User: What surface does this nanobody cover on its target, a 2Fe-2S ferredoxin-type domain protein from Actinomycetota?

Target: MPDVTYVLADGRELTIDVPCGQSIMDGSVRNNLPGIVAECGGSCSCATCHVYLEESFRDRFDEITDEERDLLEFADGAQPNSRLSCQLIVSQETDGARVVVPMS

Starting nanobody: QVQLVETGGGLVQAGGSLRLSCAASGNGFVILLRGWYRQAPGKQRELVAAINIGGRTRYADSVQGRFTISRDNAKNAVYLQMNSLTPEDTAVYFCNAIVLYGEPGSPPQRYWGQGTQVTVSS

Predicted structure:
Amino acid sequence: MPDVTYVLADGRELTIDVPCGQSIMDGSVRNNLPGIVAECGGSCSCATCHVYLEESFRDRFDEITDEERDLLEFADGAQPNSRLSCQLIVSQETDGARVVVPMS
Amino acid sequence: QVQLVETGGGLVQAGGSLRLSCAASGNGFVILLRGWYRQAPGKQRELVAAINIGGRTRYADSVQGRFTISRDNAKNAVYLQMNSLTPEDTAVYFCNAIVLYGEPGSPPQRYWGQGTQVTVSS
């Protein structure tokens, strides 16, 4: 089962097993990780599912779409490695992926 | 399916005002971002203004301070108030929405209205 390491705003790093086909956001919600909130009923437009994806894993996930990029324009602290965690789908190729939860 | 219908376009003299409206219809989705793009003859379509589900707004530099985007969630509508219009604002204005369907992992999808003509005479 692939795992994902979440770097939380308080500095803790937590590694969670996330089944293939689920999103990085799903892993955080199911494990009640702080700093990632599914306020929009599983949508991620309000920047609460905004994460920074470690650069070495960029090509292991689907490429960011123009739609996602436009949504990220509204996220505080958006950077070139910003992603919406609901769009980061876990697979065998993503095992060991690392994301940083933005400070709020 | 999401359907977007624009109203409010027309002819106006420079310095005048118009208000565009866009109503969204359909079910089974959440609207993440709504906005207005415009396209003048011979030019590329450009963003004018957008408002996300949380109510945050962004504007093109060329319209900042003159245009205001707002929404009415009960009517599922978005509005563009356009003040101090100049001939450079002449374009077809398109309503745009980015939506998310409820399935896990579904990507955001973009939809367009048919457009409404705004003409600003000097």

Advisor: It covers a helical stretch bearing the target's acidic Glu67, Asp70 and Glu73 and hydrophobic Leu71 and Phe74, plus nearby Ser45, Asp76 and Gln87. Numbering is sequential along each chain, not an antibody scheme. All structures and binding outcomes here are computer predictions, not measurements. Each mutant alters the running best, initially the starting nanobody, and is judged against it.

User: What do p.Ala50Ile and p.Ser106Arg do? CDR2's Ala50 grazes target Phe74, and CDR3's Ser106 hydrogen-bonds through its backbone to target Gln87.

Advisor: Predicted binding is reduced. Ile50 packs against Phe74, but Arg106 only brushes Gln87, so the lost hydrogen bond may outweigh the added packing.

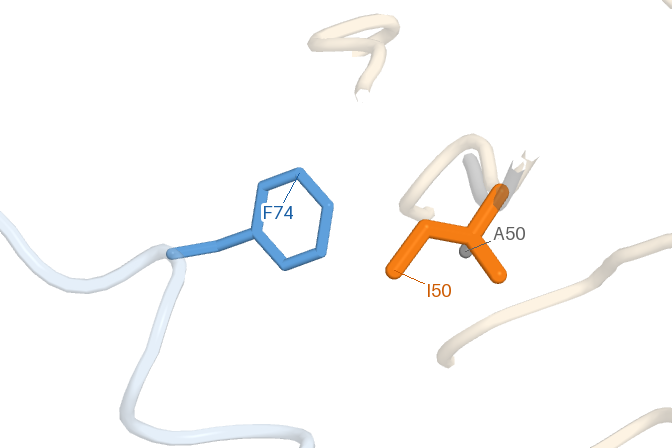
Change p.Ala50Ile beside target Phe74, with old side chains gray, new ones orange and target residues blue in the close-ups. Each close-up shows one of several predicted models, with close polar atoms joined by dashes; the description keeps to bonds found in a majority of the models.

User: And p.Asn52Ile with p.Ile98His? CDR2's Asn52 rests on target Phe74, CDR3's Ile98 on Glu67 and Leu71.

Advisor: Predicted affinity falls sharply, and no reliable pose emerges. Polar histidine may suit Leu71 poorly, but either change could be responsible.

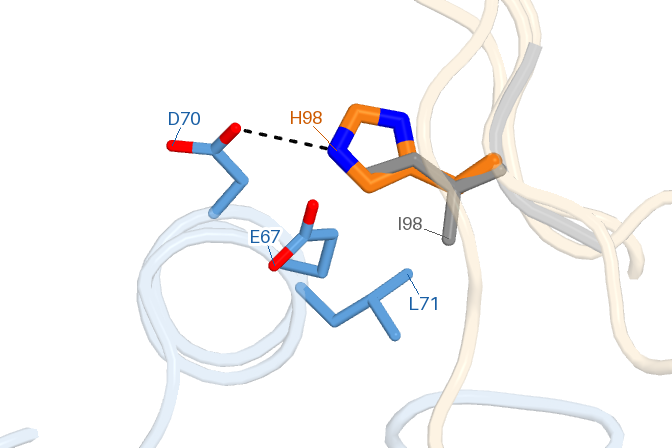
Change p.Ile98His with target Glu67, Asp70 and Leu71.

User: What about p.Val30His and p.Ala50Met? CDR1's Val30 has no steady contact; Ala50 skims target Phe74.

Advisor: This mutant is a poorer predicted binder. His30 finds no stable partner, while Met50 presses on Phe74. Nanobody Arg34 gains target Asp70 and Leu71, but Leu33 loses Asp70 and Phe74, and Ile53 loses Ser45. Bulk at position 50 may displace its neighbors.

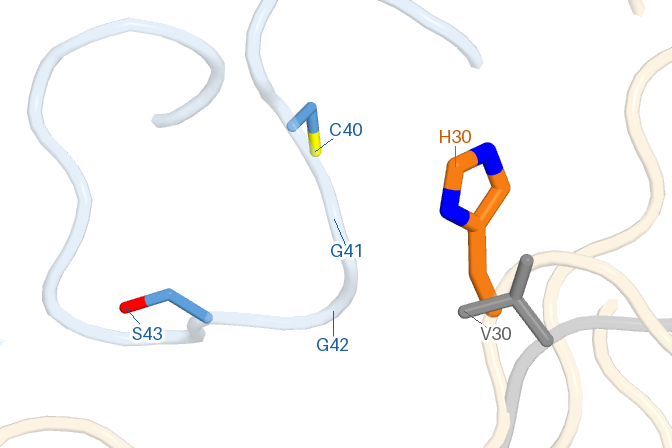
Change p.Val30His with target Cys40, Gly41, Gly42 and Ser43.

User: In CDR3, p.Gly102Leu and p.Pro107Arg? Gly102 holds no lasting contact, and Pro107 grazes target Gln87.

Advisor: Predicted binding is essentially unchanged, so neither is kept. Leu102 stays unengaged, Arg107 only brushes target Asp62 and Gln87, and nanobody Ile53 slips off Ser45. Both changed positions seem peripheral.

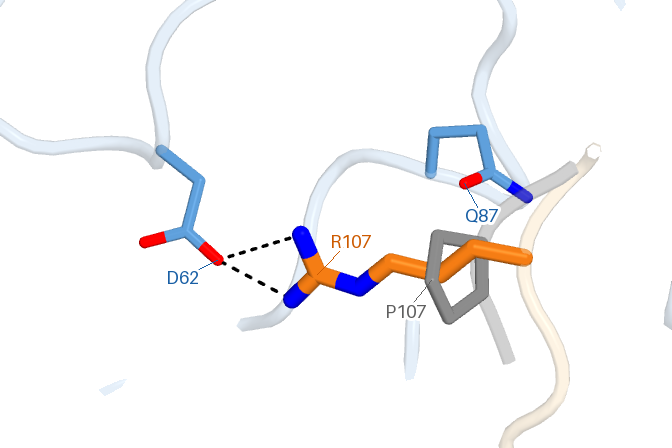
Change p.Pro107Arg with target Asp62 and Gln87.

User: Consider p.Thr57Tyr and p.Arg110His. CDR2's Thr57 skims target Phe74; CDR3's Arg110 lies against Glu67 and salt-bridges Asp70.

Advisor: The pair is predicted to be severely damaging, leaving no trustworthy pose. Shorter, mostly neutral histidine probably cannot replace the salt bridge, though Tyr57 may contribute.

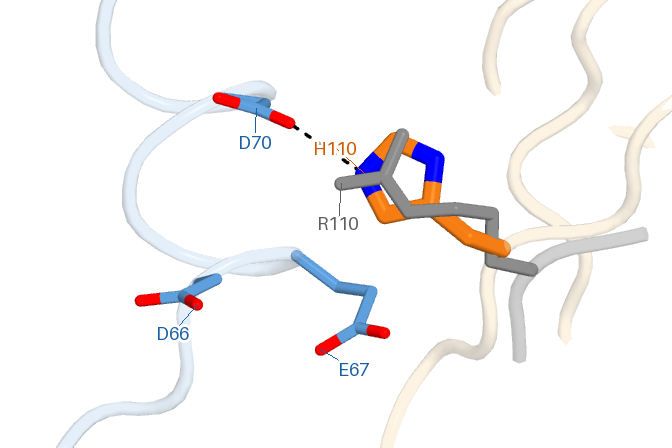
Change p.Arg110His with target Asp66, Glu67 and Asp70.

User: How about p.Arg56Ile, p.Ile98Val and p.Arg110Tyr? CDR2's Arg56 salt-bridges target Asp76, lies on Phe74 and hydrogen-bonds its backbone. Ile98 touches Glu67 and Leu71; Arg110, Glu67 and Asp70.

Advisor: Predicted binding is greatly reduced, and the pose becomes uncertain. Removing two positive charges facing an acidic surface is a plausible cause.

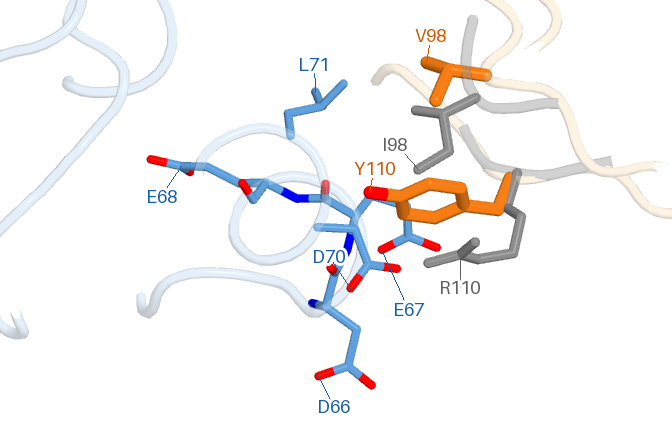
Changes p.Arg110Tyr and p.Ile98Val, overlaid on the earlier design's pose, with target Glu67, Asp70 and Leu71.

User: And CDR3's p.Leu100Gln with p.Pro108Gly? Leu100 contacts target Ser43; Pro108 contacts Leu71 and Gln87.

Advisor: They are predicted to be tolerated, without gain, and are not kept. Gln100 grazes target Ser43 and Cys44, Gly108 grazes Glu67, and nanobody Ile98 loses Leu71. A new hydrogen bond from nanobody Gly105's backbone to Gln87 may compensate.

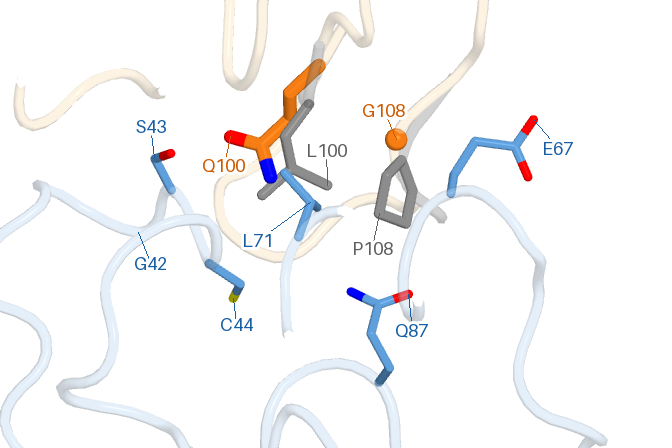
Changes p.Pro108Gly and p.Leu100Gln with target Ser43, Cys44, Glu67, Leu71 and Gln87.

User: What of p.Arg58Lys and p.Pro108Leu? CDR2's Arg58 lies on target Glu73 and Phe74, with a salt bridge and hydrogen bond to Glu73. Pro108 touches Leu71 and Gln87.

Advisor: Predicted affinity rises, making this the running best. Lys58 keeps those contacts except the salt bridge, and nanobody Ile98 loses Leu71. Leu108 spans target Glu67, Glu68, Leu71 and Gln87, and that broader packing may explain the gain.

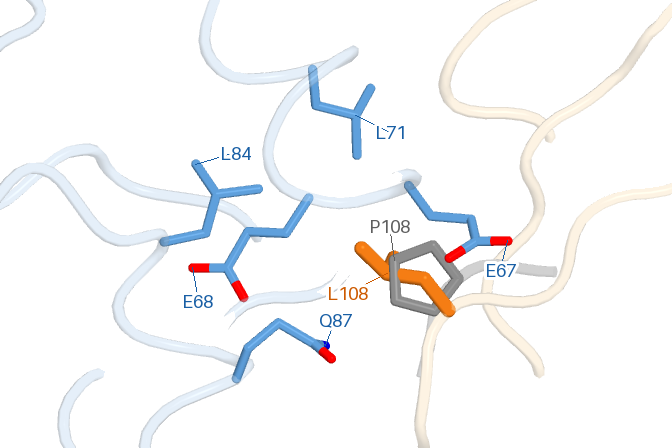
Change p.Pro108Leu with target Glu67, Glu68, Leu71 and Gln87.

User: Now p.Leu33Pro, p.Ala50Ile and p.Ile53Val? CDR1's Leu33 covers target Asp70, Leu71 and Phe74. Ala50 grazes Phe74, and CDR2's Ile53 grazes Cys40 and Ser45.

Advisor: This is a much poorer predicted binder. Ile50 meets target Phe74, Val53 meets Cys46 and nanobody Ile98 regains Leu71, but Pro33 retains only Leu71. Proline probably covers too little and may distort the backbone.

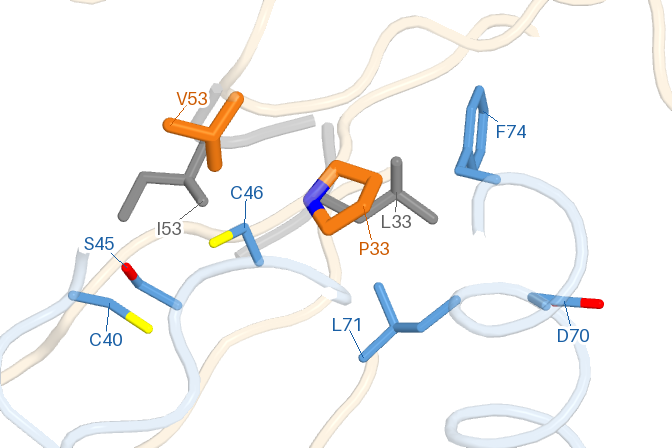
Changes p.Leu33Pro and p.Ile53Val with target Ser45, Cys46, Asp70, Leu71 and Phe74.

User: And p.Ile53Val with p.Arg110Lys? Ile53 skims target Cys40 and Ser45, while Arg110 now salt-bridges both Glu67 and Asp70.

Advisor: They are predicted to weaken binding. Val53 has no steady contact, and Lys110 bridges only Asp70, although nanobody Lys58 gains a bridge to Glu73. Arginine's broad guanidinium may span two acids better.

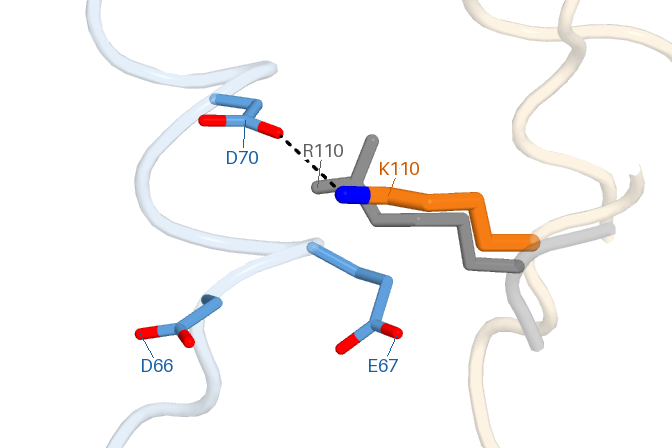
Change p.Arg110Lys with target Asp66, Glu67 and Asp70.

User: What about p.Gly105Phe with p.Arg110Lys? CDR3's Gly105 brushes target Ser23, Cys86 and Ile89; Arg110 bridges the same two acids.

Advisor: Predicted affinity falls. Phe105 adds only a glancing touch on target Asp26, and Lys110 again loses the Glu67 bridge. The repetition implicates lysine, though it never appears alone.

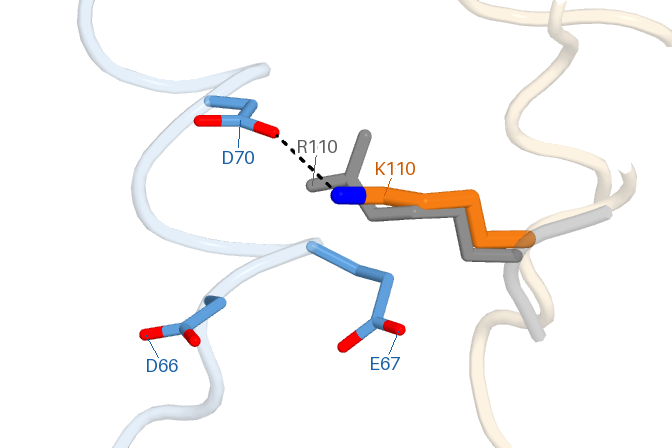
Change p.Arg110Lys near target Asp66, Glu67 and Asp70.

User: Take p.Arg56Lys and p.Ser106Ala. Arg56 engages target Phe74 and Asp76; Ser106's backbone bonds to Gln87.

Advisor: Predicted binding is improved, and both join the running best. Those contacts survive. Nanobody Leu100 now packs against target Cys86, while the backbones of Gly105 and Leu108 hydrogen-bond to target Asp26 and Gln87, respectively. Alanine may help CDR3 settle closer.

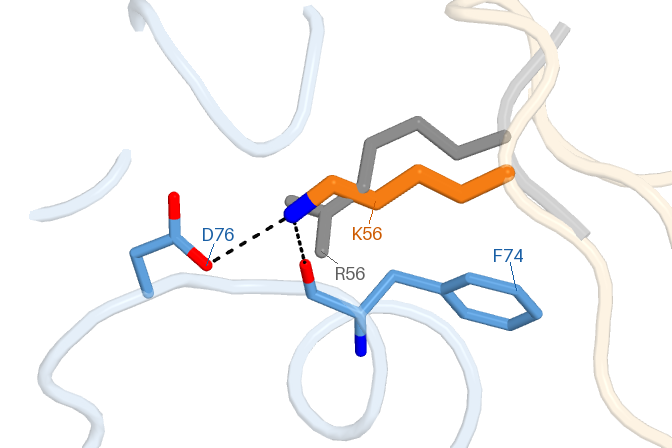
Change p.Arg56Lys with target Phe74 and Asp76.

User: And p.Leu32Val with p.Lys58Tyr? CDR1's Leu32 touches target Cys44 and Leu71; Lys58 touches Glu73 and Phe74.

Advisor: Predicted binding is reduced. Val32 keeps only Leu71, and Tyr58 only Phe74, suggesting that lost reach, lost charge or both matter.

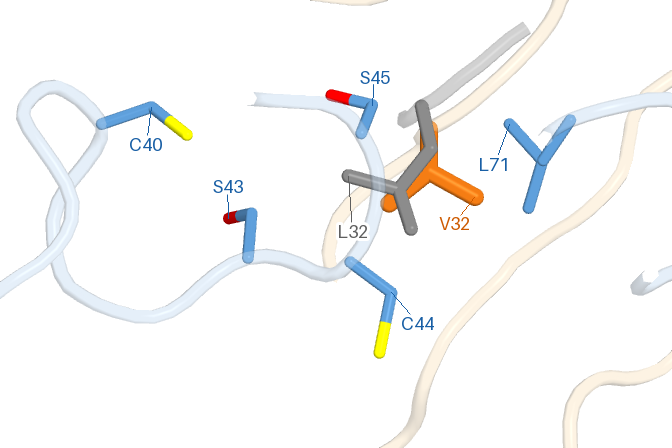
Change p.Leu32Val with target Cys44, Ser45 and Leu71.

User: What about p.Leu33Tyr, p.Ile98Glu and p.Gly105Leu? Leu33 covers target Asp70, Leu71 and Phe74, Ile98 touches Glu67, and Gly105's backbone bonds to Asp26.

Advisor: They are predicted to weaken binding greatly. Tyr33 retains its partners, but Glu98 sits near target Asp70, probably repelling it. Leu105 trades its hydrogen bond for packing on target Gln22 and Ile89, and CDR3 loses its Cys86 contact and backbone bonds to Gln87.

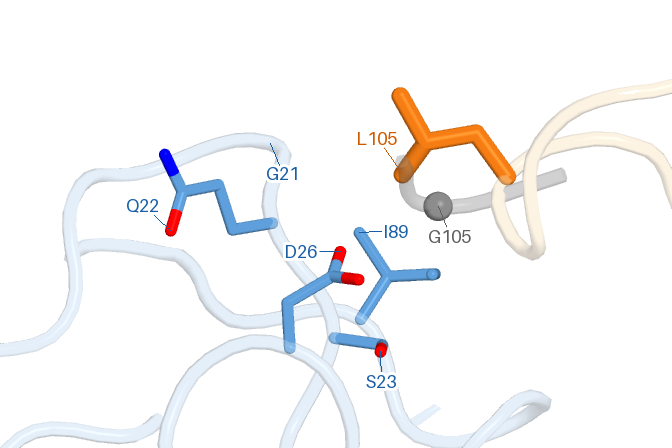
Change p.Gly105Leu with target Gln22, Asp26 and Ile89.

User: And p.Asn52His, p.Tyr101Pro and p.Gly102Phe? Asn52 rests on target Phe74; the two CDR3 residues lack steady contacts.

Advisor: This better predicted binder becomes the running best. His52 stays on Phe74, while Pro101 and Phe102 remain unengaged. Nanobody Lys58 swaps packing on target Glu73 for a salt bridge, and Leu33 loses Asp70. These contacts don't clearly explain the gain; proline might stiffen CDR3.

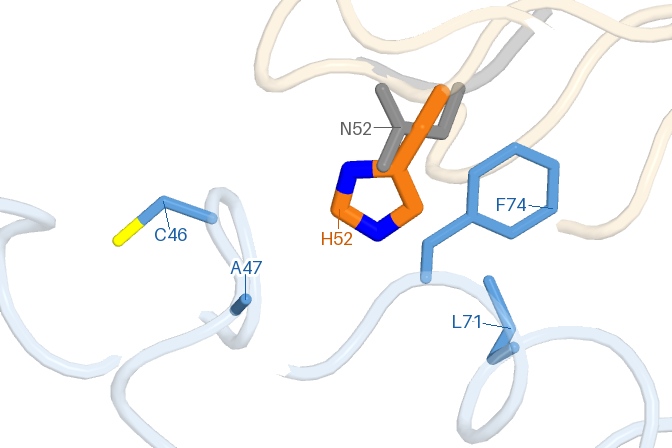
Change p.Asn52His with target Cys46, Ala47, Leu71 and Phe74.

User: How do p.Ile53Ala and p.Leu100Met fare? Ile53 sits against target Ser45, Leu100 against Cys86.

Advisor: Predicted affinity drops. Ala53 keeps Ser45, and Met100 reaches target Met25, Cys44 and Cys86, but nanobody Ala106 loses its bond to Gln87. The longer methionine may shift the loop.

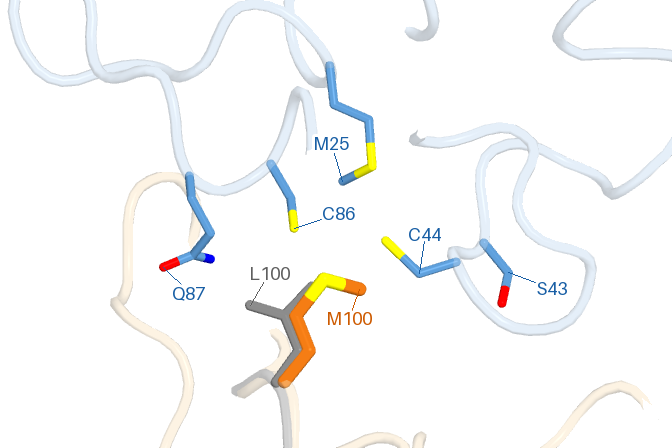
Change p.Leu100Met with target Met25, Cys44, Cys86 and Gln87.

User: Which design is best overall, and what does this target want?

Advisor: The best carries p.Asn52His, p.Arg56Lys, p.Arg58Lys, p.Tyr101Pro, p.Gly102Phe, p.Ser106Ala and p.Pro108Leu. It is a far better predicted binder than the start, with a confidently modelled interface.

Its sequence: QVQLVETGGGLVQAGGSLRLSCAASGNGFVILLRGWYRQAPGKQRELVAAIHIGGKTKYADSVQGRFTISRDNAKNAVYLQMNSLTPEDTAVYFCNAIVLPFEPGAPLQRYWGQGTQVTVSS

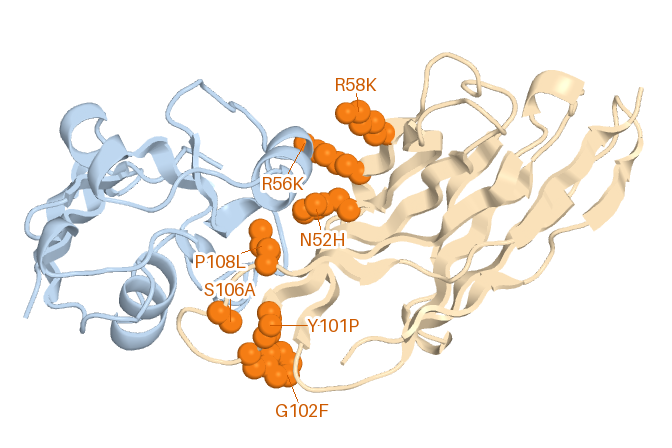
The whole final complex, with the target pale blue, the nanobody pale orange and side chains differing from the start as orange spheres.

The predictions favor positive nanobody residues facing the target's acids: Arg110 at Glu67 and Asp70, Lys56 at Asp76, and Lys58 at Glu73. They favor aliphatic Leu32, Leu33, Ile98 and Leu108 around target Leu71, with His52 on Phe74 and Ile53 on Ser45. Small Gly105 and Ala106 suit the backbone hydrogen bonds to target Asp26 and Gln87, with Leu100 against Cys86.

Since changes always come in groups, individual effects are inferred. Still, the predictions argue against replacing Arg110, enlarging Ala50 or Gly105, shortening Leu32 or Ile53, and putting proline at 33 or an acid at 98.